Substitutions in an antibody Fv designed against an HTH cro/C1-type domain-containing protein

A loop aspartate, flanked by arginines from both antibody chains, was the most distinctive residue of the modelled site on the target, an HTH cro/C1-type domain-containing protein. All structures and binding outcomes were computed, and none was measured.

Target sequence: MNLEKSFRIALATKGISKQDLADKMKCTGAYITQISKGGSMSVGKLQQVCKVIDYKVWEFIKLGEE

Starting Fv: VH: QVQLQESGPGLVKPSETLSLTCTVSGGSVSSSRYYWGWIRQPPGKGLEWIGSIGDGETTNYNPSLKSRVTISVDTSKNQFSLKMNSMTAADTAVYYCARRSRYSSSSGRLHSIIALDYWGQGTLVTVSS VL: QSALTQPPSVSGAPGQRVAISCTGSSANIGARPNVHWYQQLPRTAPKLLIYGNSNRPSGVPDRFSGSQSGTSASLVITGLQPEDEADYFCQSLDRYTADLVFGTGTKVTVL

Modelled complex:
């Protein structure tokens, strides 16, 4: 599982910046950068990210498995 | 109104590096809303995506070209650039810069329809000895 | 393989209807990502004609329409005009790699 790759592909596909994601999730850009580099996040946070960027969780995870 | 203008040499020798610049006016190259792309079209042929650069200078490249392509941003000049190494005659084409737009939903999700909404006029690059 | 398949050419008389197909795979045509269309007049840069399967930018006549079903999309021109003679390209995005994928292009000839 490579969440860093998942974030890169998902954000590029959707045309979404890390700051857009931070604003919508009401968290810091530093936190989004941390999780986008493969840092730990809860299942609830992963679900929130996927809802905001319009991915099913399994689809998002699969982006990194390629 | 946003405008894009390609600049660079029209002639490149085989094995040398192509260097092109796209100047953005009427908007900011550093805007997080957009990705900035390069597309090429061999004479009489179709369009081929080369790559894009966006927020935080994140790059995405066409896998067939990735080993010899670099796209970068110069925010002080409001420009983004293409370098392509090891040019061959097969790389002769019109090169376009373009903007990838998006729009967001107000329903609590960020998603967009990513299209190339502004294009430069194109610049012909010929690879010839 | 990354190109979307389009017919090489279509033609019609002024006032007629022409349709251009764009066929891909589940990776690049479907509910997401959406399909976009570009018009390229002779010796000019491409111009966005349709985005998000069926939306027209400001200034594009309503005789241009787009649709998507399954792994295919379609651009329809009704009331064909001489100025519609151009090359038309569809474009999508591979949802697994973020690669932009263009169609092979269709030349529309007005008889």
């Amino acid at each position: 599982m490579n969440l860093e790759k998942s974030f890169r592909i998902a954000l590029a596909t959707k045309g979404i910046s890390k700051q857009d994601l931070a604003d919508k999730m009401k968290c810091t850009g530093a936190y989004i950068t941390q999780i986008s580099k493969g840092g730990s996040m809860s299942v609830g946070k992963l679900q929130q990210v996927c809802k905001v960027i319009d991915y099913k969780v399994w689809e998002f995870i699969k982006l990194g498995e390629e | 109104q946003v405008q894009l203008q390609e600049s660079g040499p029209g002639l490149v020798k085989p094995s040398e590096t192509l260097s092109l610049t796209c100047t953005v006016s009427g908007g900011s190259v550093s805007s997080s809303r957009y990705y900035w792309g390069w597309i090429r079209q061999p004479p009489g042929k179709g369009l081929e995506w080369i790559g894009s650069i966006g927020d935080g200078e994140t790059t995405n490249y066409n896998p067939s070209l990735k080993s010899r392509v670099t796209i970068s941003v110069d925010t002080s000049k409001n420009q983004f650039s293409l370098k392509m190494n090891s040019m061959t005659a097969a790389d002769t084409a019109v090169y376009y810069c373009a903007r990838r737009s998006r729009y967001s939903s107000s329903s609590g999700r960020l998603h967009s329809i990513i299209a190339l909404d502004y294009w430069g006029q194109g610049t012909l690059v010929t690879v010839s000895s | 393989q990354s190109a979307l398949t389009q017919p090489p050419s279509v033609s019609g008389a002024p006032g007629q209807r022409v349709a251009i197909s764009c066929t891909g795979s589940s990776a690049n045509i479907g509910a997401r990502p959406n399909v976009h269309w570009y018009q390229q007049l002779p010796r000019t840069a491409p111009k966005l004609l349709i985005y998000g399967n069926s939306n027209r930018p400001s200034g594009v006549p309503d005789r241009f329409s787009g649709s998507q079903s399954g792994t295919s999309a379609s651009l329809v021109i009704t009331g064909l005009q001489p100025e519609d003679e151009a090359d038309y390209f569809c474009q999508s995005l591979d949802r697994y790699t973020a690669d932009l994928v263009f169609g092979t292009g269709t030349k529309v000839t007005v008889l």

Numbering ran sequentially along each chain. Binder residues are marked VH or VL, and unmarked residues belong to the target. Initially, the aspartate, D54, paired with VH R109 and VL R32. CDR-H3 also covered T13 through I16, CDR-H2 met R8, S17 and K18, and CDR-L3 rested on helical I9 and T13.

Trial 1. The substitution T to A at VL position 97 shortened a CDR-L3 residue that only grazed I9. It was predicted to be a loss for binding and was dropped. The variant could not be placed reliably on the target, and so faint an original contact did not explain the result.

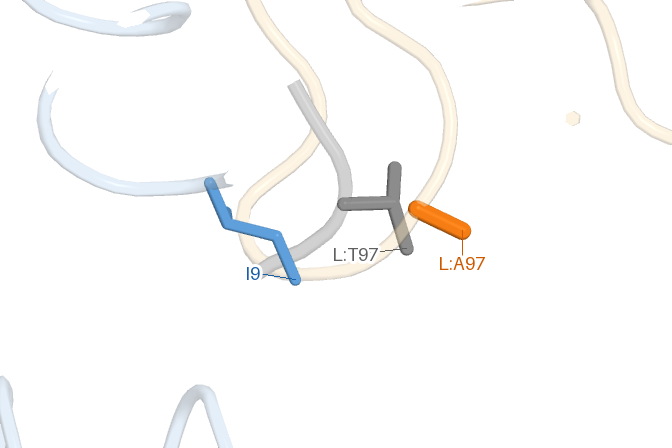
T to A at VL position 97, overlaid on the earlier pose, with the old side chain gray, the new one orange and target I9 blue. Only one of the repeated predictions is pictured each time, with dashes for its possible hydrogen bonds; a bond that most other predictions lack is treated as absent in the text.

Trial 2. The neighbouring tyrosine, in marginal contact with I9 and L63, underwent Y to P at VL position 96. Incorporating proline was predicted to reduce affinity, and the starting design stood. No dependable complex emerged. Proline restricts the backbone and may have distorted CDR-L3, although loss of the aromatic ring could also have mattered.

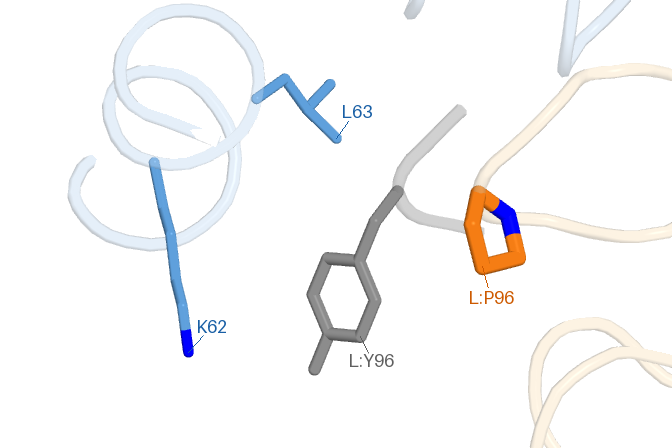
Y to P at VL position 96, with target K62 and L63.

Trial 3. In CDR-H2, N to M at VH position 60 replaced a residue hydrogen-bonded to R8. Predicted binding stayed about level, so asparagine remained. Methionine lay against R8 and A12, and this nonpolar contact plausibly made up for the lost hydrogen bond.

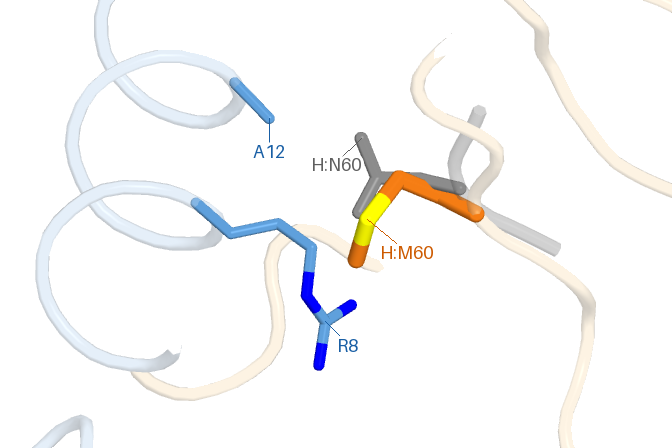
N to M at VH position 60, with target R8 and A12.

Trial 4. The substitution R to E at VH position 102 reversed a CDR-H3 charge. The arginine had rested on G15, hydrogen-bonded to its backbone and formed a salt bridge with D20. The model suggested that affinity remained about where it was, and the change was not kept. Glutamate sat near the similarly charged D20, while VH T58 gained a hydrogen bond to K18. The salt bridge apparently contributed little, or its loss was offset.

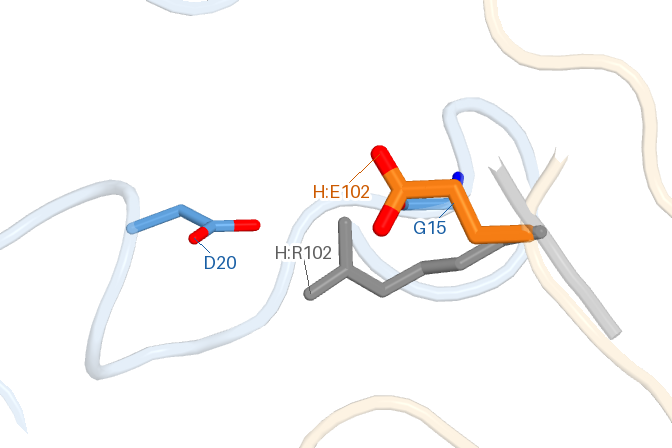
R to E at VH position 102, with target G15 and D20 and the earlier binder overlaid on the new pose.

Trial 5. In CDR-H2, D to G at VH position 55 removed a side chain that contacted S17 and hydrogen-bonded to the K18 backbone. This was computed to be essentially neutral for binding and was not adopted. Glycine merely brushed K18, suggesting that the aspartate's contacts had done little more than repay the cost of shedding water.

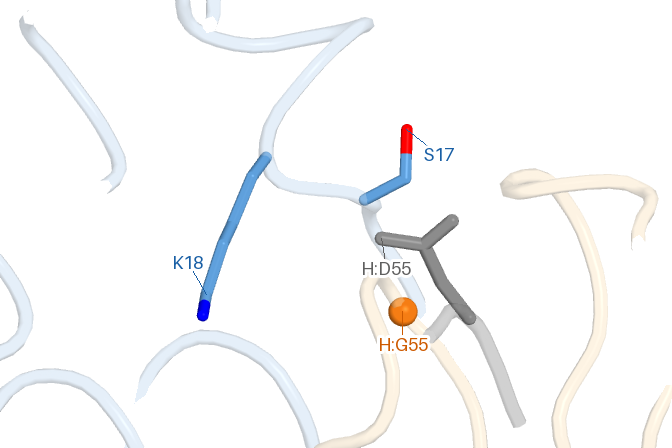
D to G at VH position 55, with target S17 and K18.

Trial 6. In CDR-H1, S to G at VH position 32 altered a residue that scarcely reached S17. Incorporating glycine was not predicted to alter affinity appreciably, and serine stayed. Glycine was equally peripheral, which probably explained the tolerance, although VH D55 gained contact with K18.

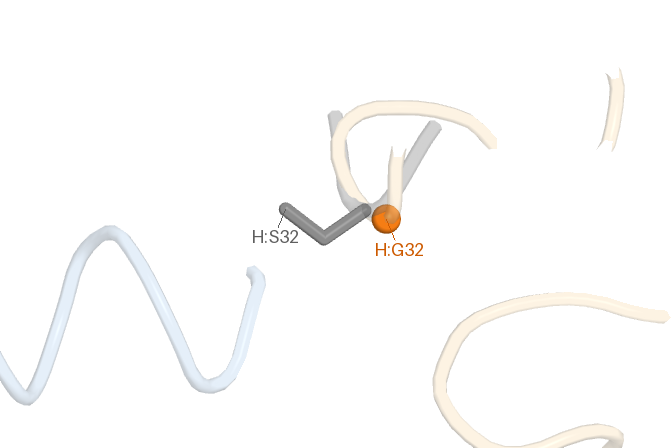
S to G at VH position 32, with the earlier binder overlaid on the new pose and no target residue close enough to draw.

Trial 7. Three CDR-H3 substitutions were combined: G to P at VH position 108, H to R at VH position 111 and I to F at VH position 114. The old residues had respectively grazed K24, contacted D54 and covered T13, K14 and G15. Modelled binding held roughly steady, and none was kept. Proline made no lasting contact, arginine paired with D54 but approached the positive K14, and phenylalanine covered only G15. Hydrogen bonds to the V52 and K14 backbones disappeared while CDR-H2 gained contacts, so gains and losses may have cancelled.

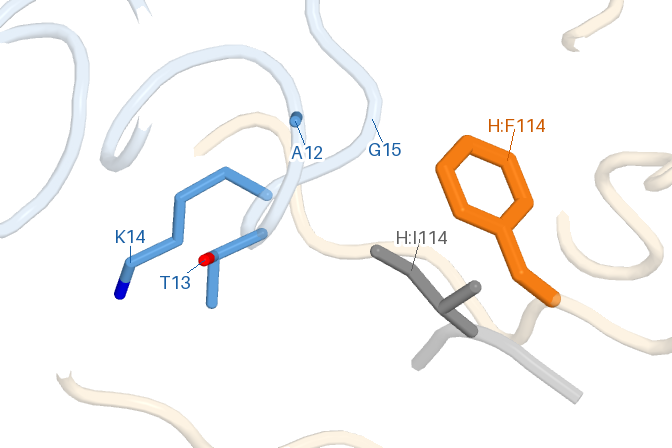
I to F at VH position 114, with target A12, T13, K14 and G15.

Trial 8. This trial combined N to F at VH position 60, I to P at VH position 114 and L to I at VL position 93. The old residues had respectively hydrogen-bonded to R8, covered T13 through G15 and contacted T13. The model suggested far higher affinity, making this the best design so far. Phenylalanine lay against R8 and A12, proline against K14 and G15, and isoleucine against T13. New hydrogen bonds joined the VH T59 backbone to R8 and VH R100 to the T13 backbone, and VH I113 reached K14, although some other CDR-H3 contacts were lost. The aromatic ring may have suited the helix face while proline steadied CDR-H3, but their contributions were not isolated.

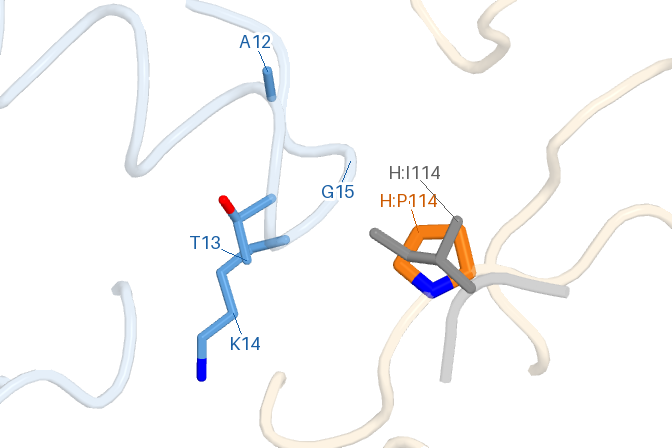
I to P at VH position 114, with target A12, T13, K14 and G15.

Trial 9. That design received R to Y at VH position 100, Y to D at VL position 96 and T to V at VL position 97. Arginine had hydrogen-bonded to the A12 and T13 backbone, tyrosine had rested on L63, and threonine had skimmed I9. The set was a large predicted loss for binding and was discarded. No reliable placement was found. Losing arginine's bonds to the helix, or putting a charge beside nonpolar L63, could have contributed.

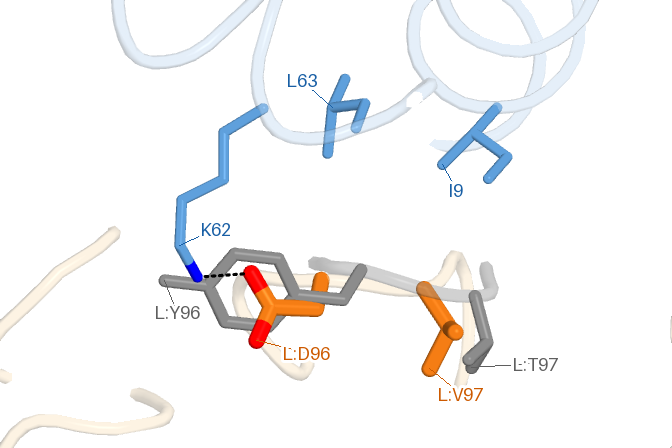
Y to D at VL position 96 and T to V at VL position 97, with target I9, K62 and L63.

Trial 10. The substitution A to M at VL position 98 enlarged a residue then in light contact with I9, A12 and T13. Incorporating methionine was predicted to reduce affinity sharply, so alanine stayed. The binding geometry became uncertain, perhaps because a long side chain could not fit between CDR-L3 and the helix.

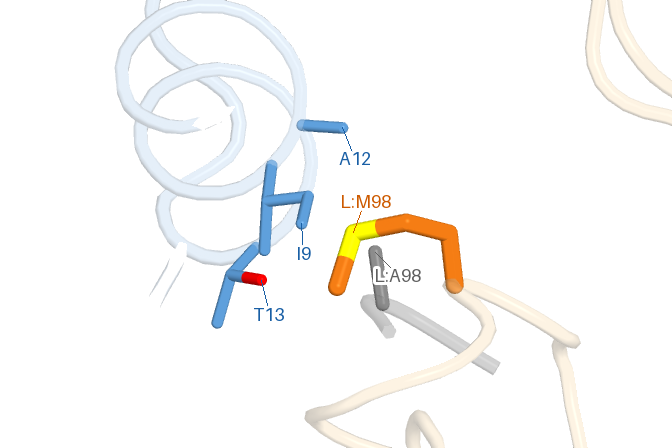
A to M at VL position 98, with target I9, A12 and T13.

Trial 11. The substitutions were I to V at VH position 113, P to L at VH position 114 and R to P at VL position 32. Isoleucine had contacted K14, proline had covered K14 and G15, and arginine had engaged both the charge and backbone of D54. Predicted binding went down, and the set was dropped. Leucine preserved the K14 and G15 contacts, but valine and the new proline made no persistent ones, and VH R100 lost its bond to T13. A looser hold on K14 and D54 was a plausible cause.

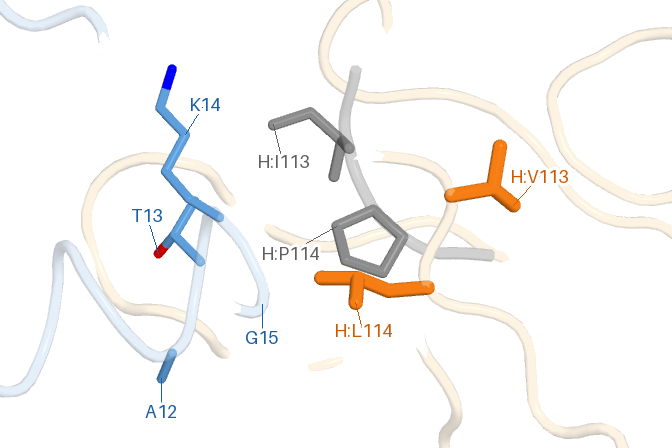
P to L at VH position 114 and I to V at VH position 113, with target A12 through G15.

Trial 12. This trial joined Y to L at VH position 35, I to N at VH position 113 and T to L at VL position 97. The old residues had contacted A12, K14 and, faintly, I9, respectively. The model suggested far lower affinity, and none was retained. No trustworthy complex was obtained. Lost packing against A12 or the aliphatic stem of K14 was a possible cause, as was disturbance of CDR-L3.

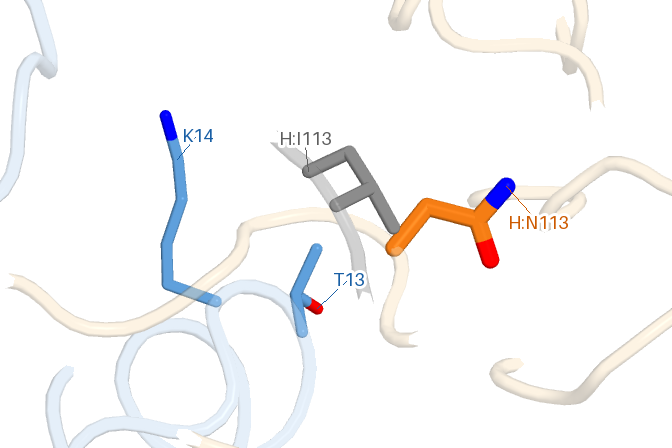
I to N at VH position 113, overlaid on the earlier pose, with target T13 and K14.

Trial 13. The substitutions were T to Q at VH position 58, R to Q at VH position 102 and I to T at VL position 93. The old residues had respectively contacted R8, bonded to G15 and D20, and rested on T13. The combination was computed to be about neutral for binding and was not adopted. VH Q58 and VL T93 preserved their predecessors' contacts, whereas VH Q102 only skimmed K14 and G15. The D20 salt bridge again appeared dispensable.

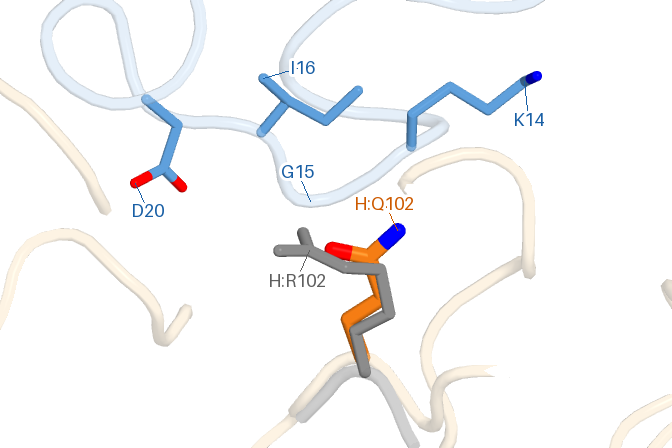
R to Q at VH position 102, with target K14, G15, I16 and D20.

Trial 14. This variant carried F to M at VH position 60, R to L at VH position 102 and L to A at VH position 110. Phenylalanine had covered R8 and A12, arginine had bonded to G15 and D20, and leucine had contacted I16. Incorporating the set was predicted to reduce affinity greatly, and it was discarded. The binder shifted, with methionine retaining only R8, the new leucine meeting G15 and S17, and alanine making no stable contact. Hydrogen bonds from VH T59 to R8 and VH R100 to T13 also disappeared. Given the earlier tolerance at VH position 102, reduced packing at the other two positions seemed the likelier cause.

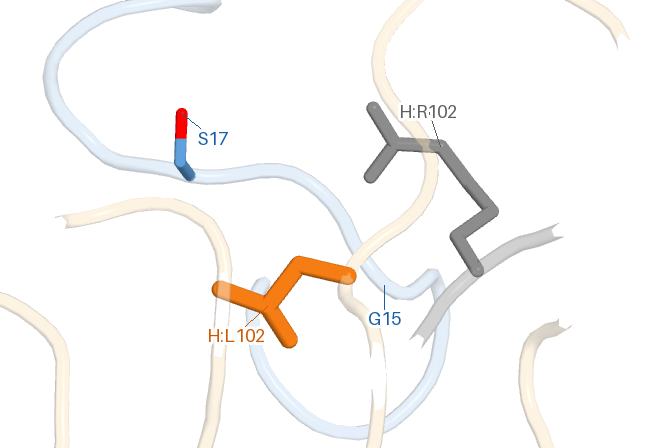
R to L at VH position 102, with target G15 and S17 and the earlier binder overlaid on the new pose.

Trial 15. The substitution F to W at VH position 60 enlarged the ring lying against R8 and A12. Computed binding fell, and phenylalanine stayed. Tryptophan kept those contacts and added I9, while VL A98 settled against A12 and T13. The added contacts did not explain the decline, although the bulkier ring may have introduced strain.

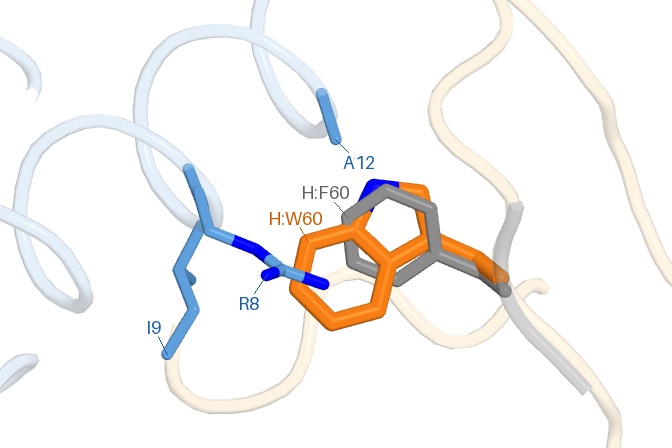
F to W at VH position 60, with target R8, I9 and A12.

Trial 16. In CDR-H3, L to I at VH position 110 reshaped a side chain resting on I16. The model suggested higher affinity, and the variant became the best design so far. Isoleucine contacted K14, I16 and K24, and its backbone hydrogen-bonded to K14 and the V52 backbone. VH Y35 gained contact with G15, and VH Y103 with I16 and D20, while VH R102 lost its bond to G15. Branching nearer the backbone may have seated the loop better against I16 and the lysine stems.

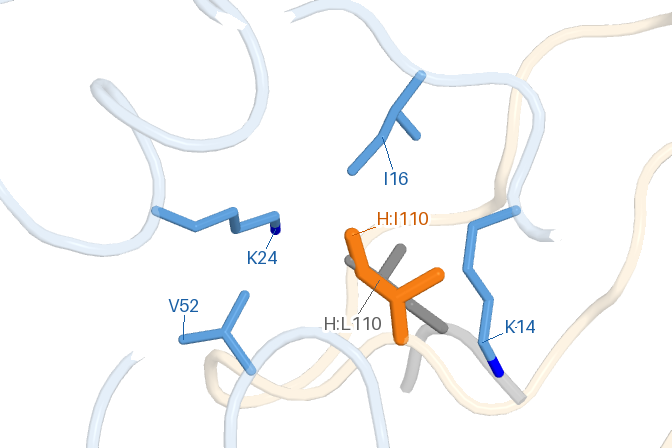
L to I at VH position 110, with target K14, I16, K24 and V52.

Trial 17. The substitution H to T at VH position 111 replaced a residue that lay against D54 and hydrogen-bonded to it. This was a predicted gain for binding and gave the new best design so far. Threonine kept the contact without the hydrogen bond. Elsewhere, VH R33 reached S17 and Q19 and formed a salt bridge with D23, while VH R100 lost its bond to T13. The local contacts did not explain the gain, but the smaller residue may have let CDR-H1 settle closer.

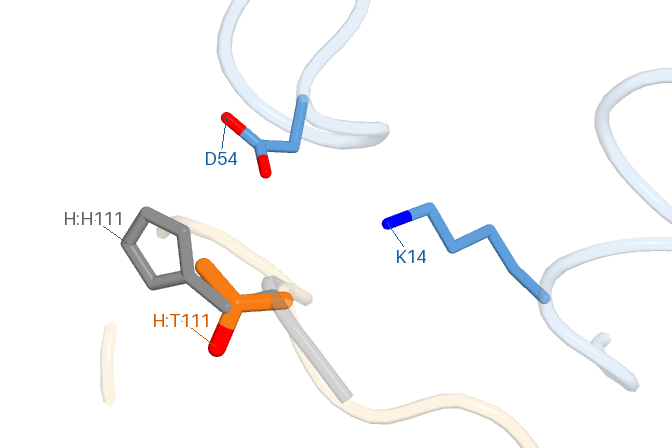
H to T at VH position 111, with target K14 and D54.

Trial 18. The substitutions were R to N at VH position 33, D to N at VH position 55 and I to L at VH position 110. Arginine had contacted S17 and Q19 and paired with D20 and D23, aspartate had engaged S17 and K18, and isoleucine had met K14, I16, K24 and V52. Predicted binding dropped steeply, and the set was rejected. Both asparagines made only glancing contacts. Leucine kept the backbone hydrogen bonds but packed against V52 in place of K14, and VH Y35 and VH Y103 lost I16. Lost salt bridges and looser packing around I16 probably both contributed.

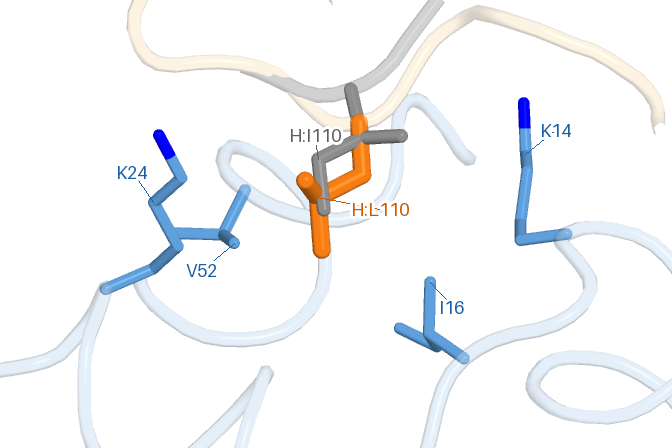
I to L at VH position 110, with target K14, I16, K24 and V52.

The overall best design came from trial 17. It had a confidently modelled interface and was predicted to bind far better than the start. It carried N to F at VH position 60, L to I at VH position 110, H to T at VH position 111, I to P at VH position 114 and L to I at VL position 93.

Final Fv: VH: QVQLQESGPGLVKPSETLSLTCTVSGGSVSSSRYYWGWIRQPPGKGLEWIGSIGDGETTFYNPSLKSRVTISVDTSKNQFSLKMNSMTAADTAVYYCARRSRYSSSSGRITSIPALDYWGQGTLVTVSS VL: QSALTQPPSVSGAPGQRVAISCTGSSANIGARPNVHWYQQLPRTAPKLLIYGNSNRPSGVPDRFSGSQSGTSASLVITGLQPEDEADYFCQSIDRYTADLVFGTGTKVTVL

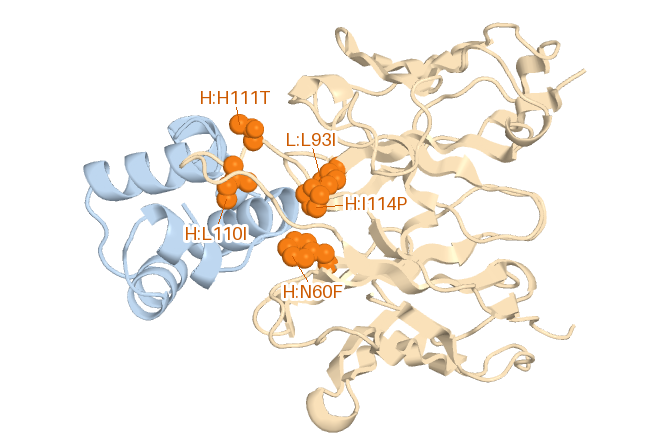
The final complex, with the target pale blue, the binder pale orange and side chains differing from the start as orange spheres.

The predictions favored closely fitted, mostly nonpolar side chains bordered by charge pairs. The clearest preferences were isoleucine over leucine at VH position 110, against K14, I16 and K24, and threonine over histidine at VH position 111, beside D54. On the helix face from R8 to T13, they favored phenylalanine over tryptophan at VH position 60 and a small residue at VL position 98, with VL Y96 and VL T97 preserved.

Evidence from combined substitutions was less direct. It supported nonpolar VH I113 and VH P114 over K14 and G15, aromatic VH Y35 near A12 and I16, and VH R100 as a hydrogen-bond donor to the helix backbone. It also supported positive charges at VH position 33, facing D20 and D23, and VL position 32, facing D54. VH positions 32, 55 and 102 tolerated the single substitutions tried. The predictions disfavored extra bulk against the helix, remodelling of VL positions 96 to 98, and combinations that trimmed the nonpolar CDR-H3 residues covering K14 and I16.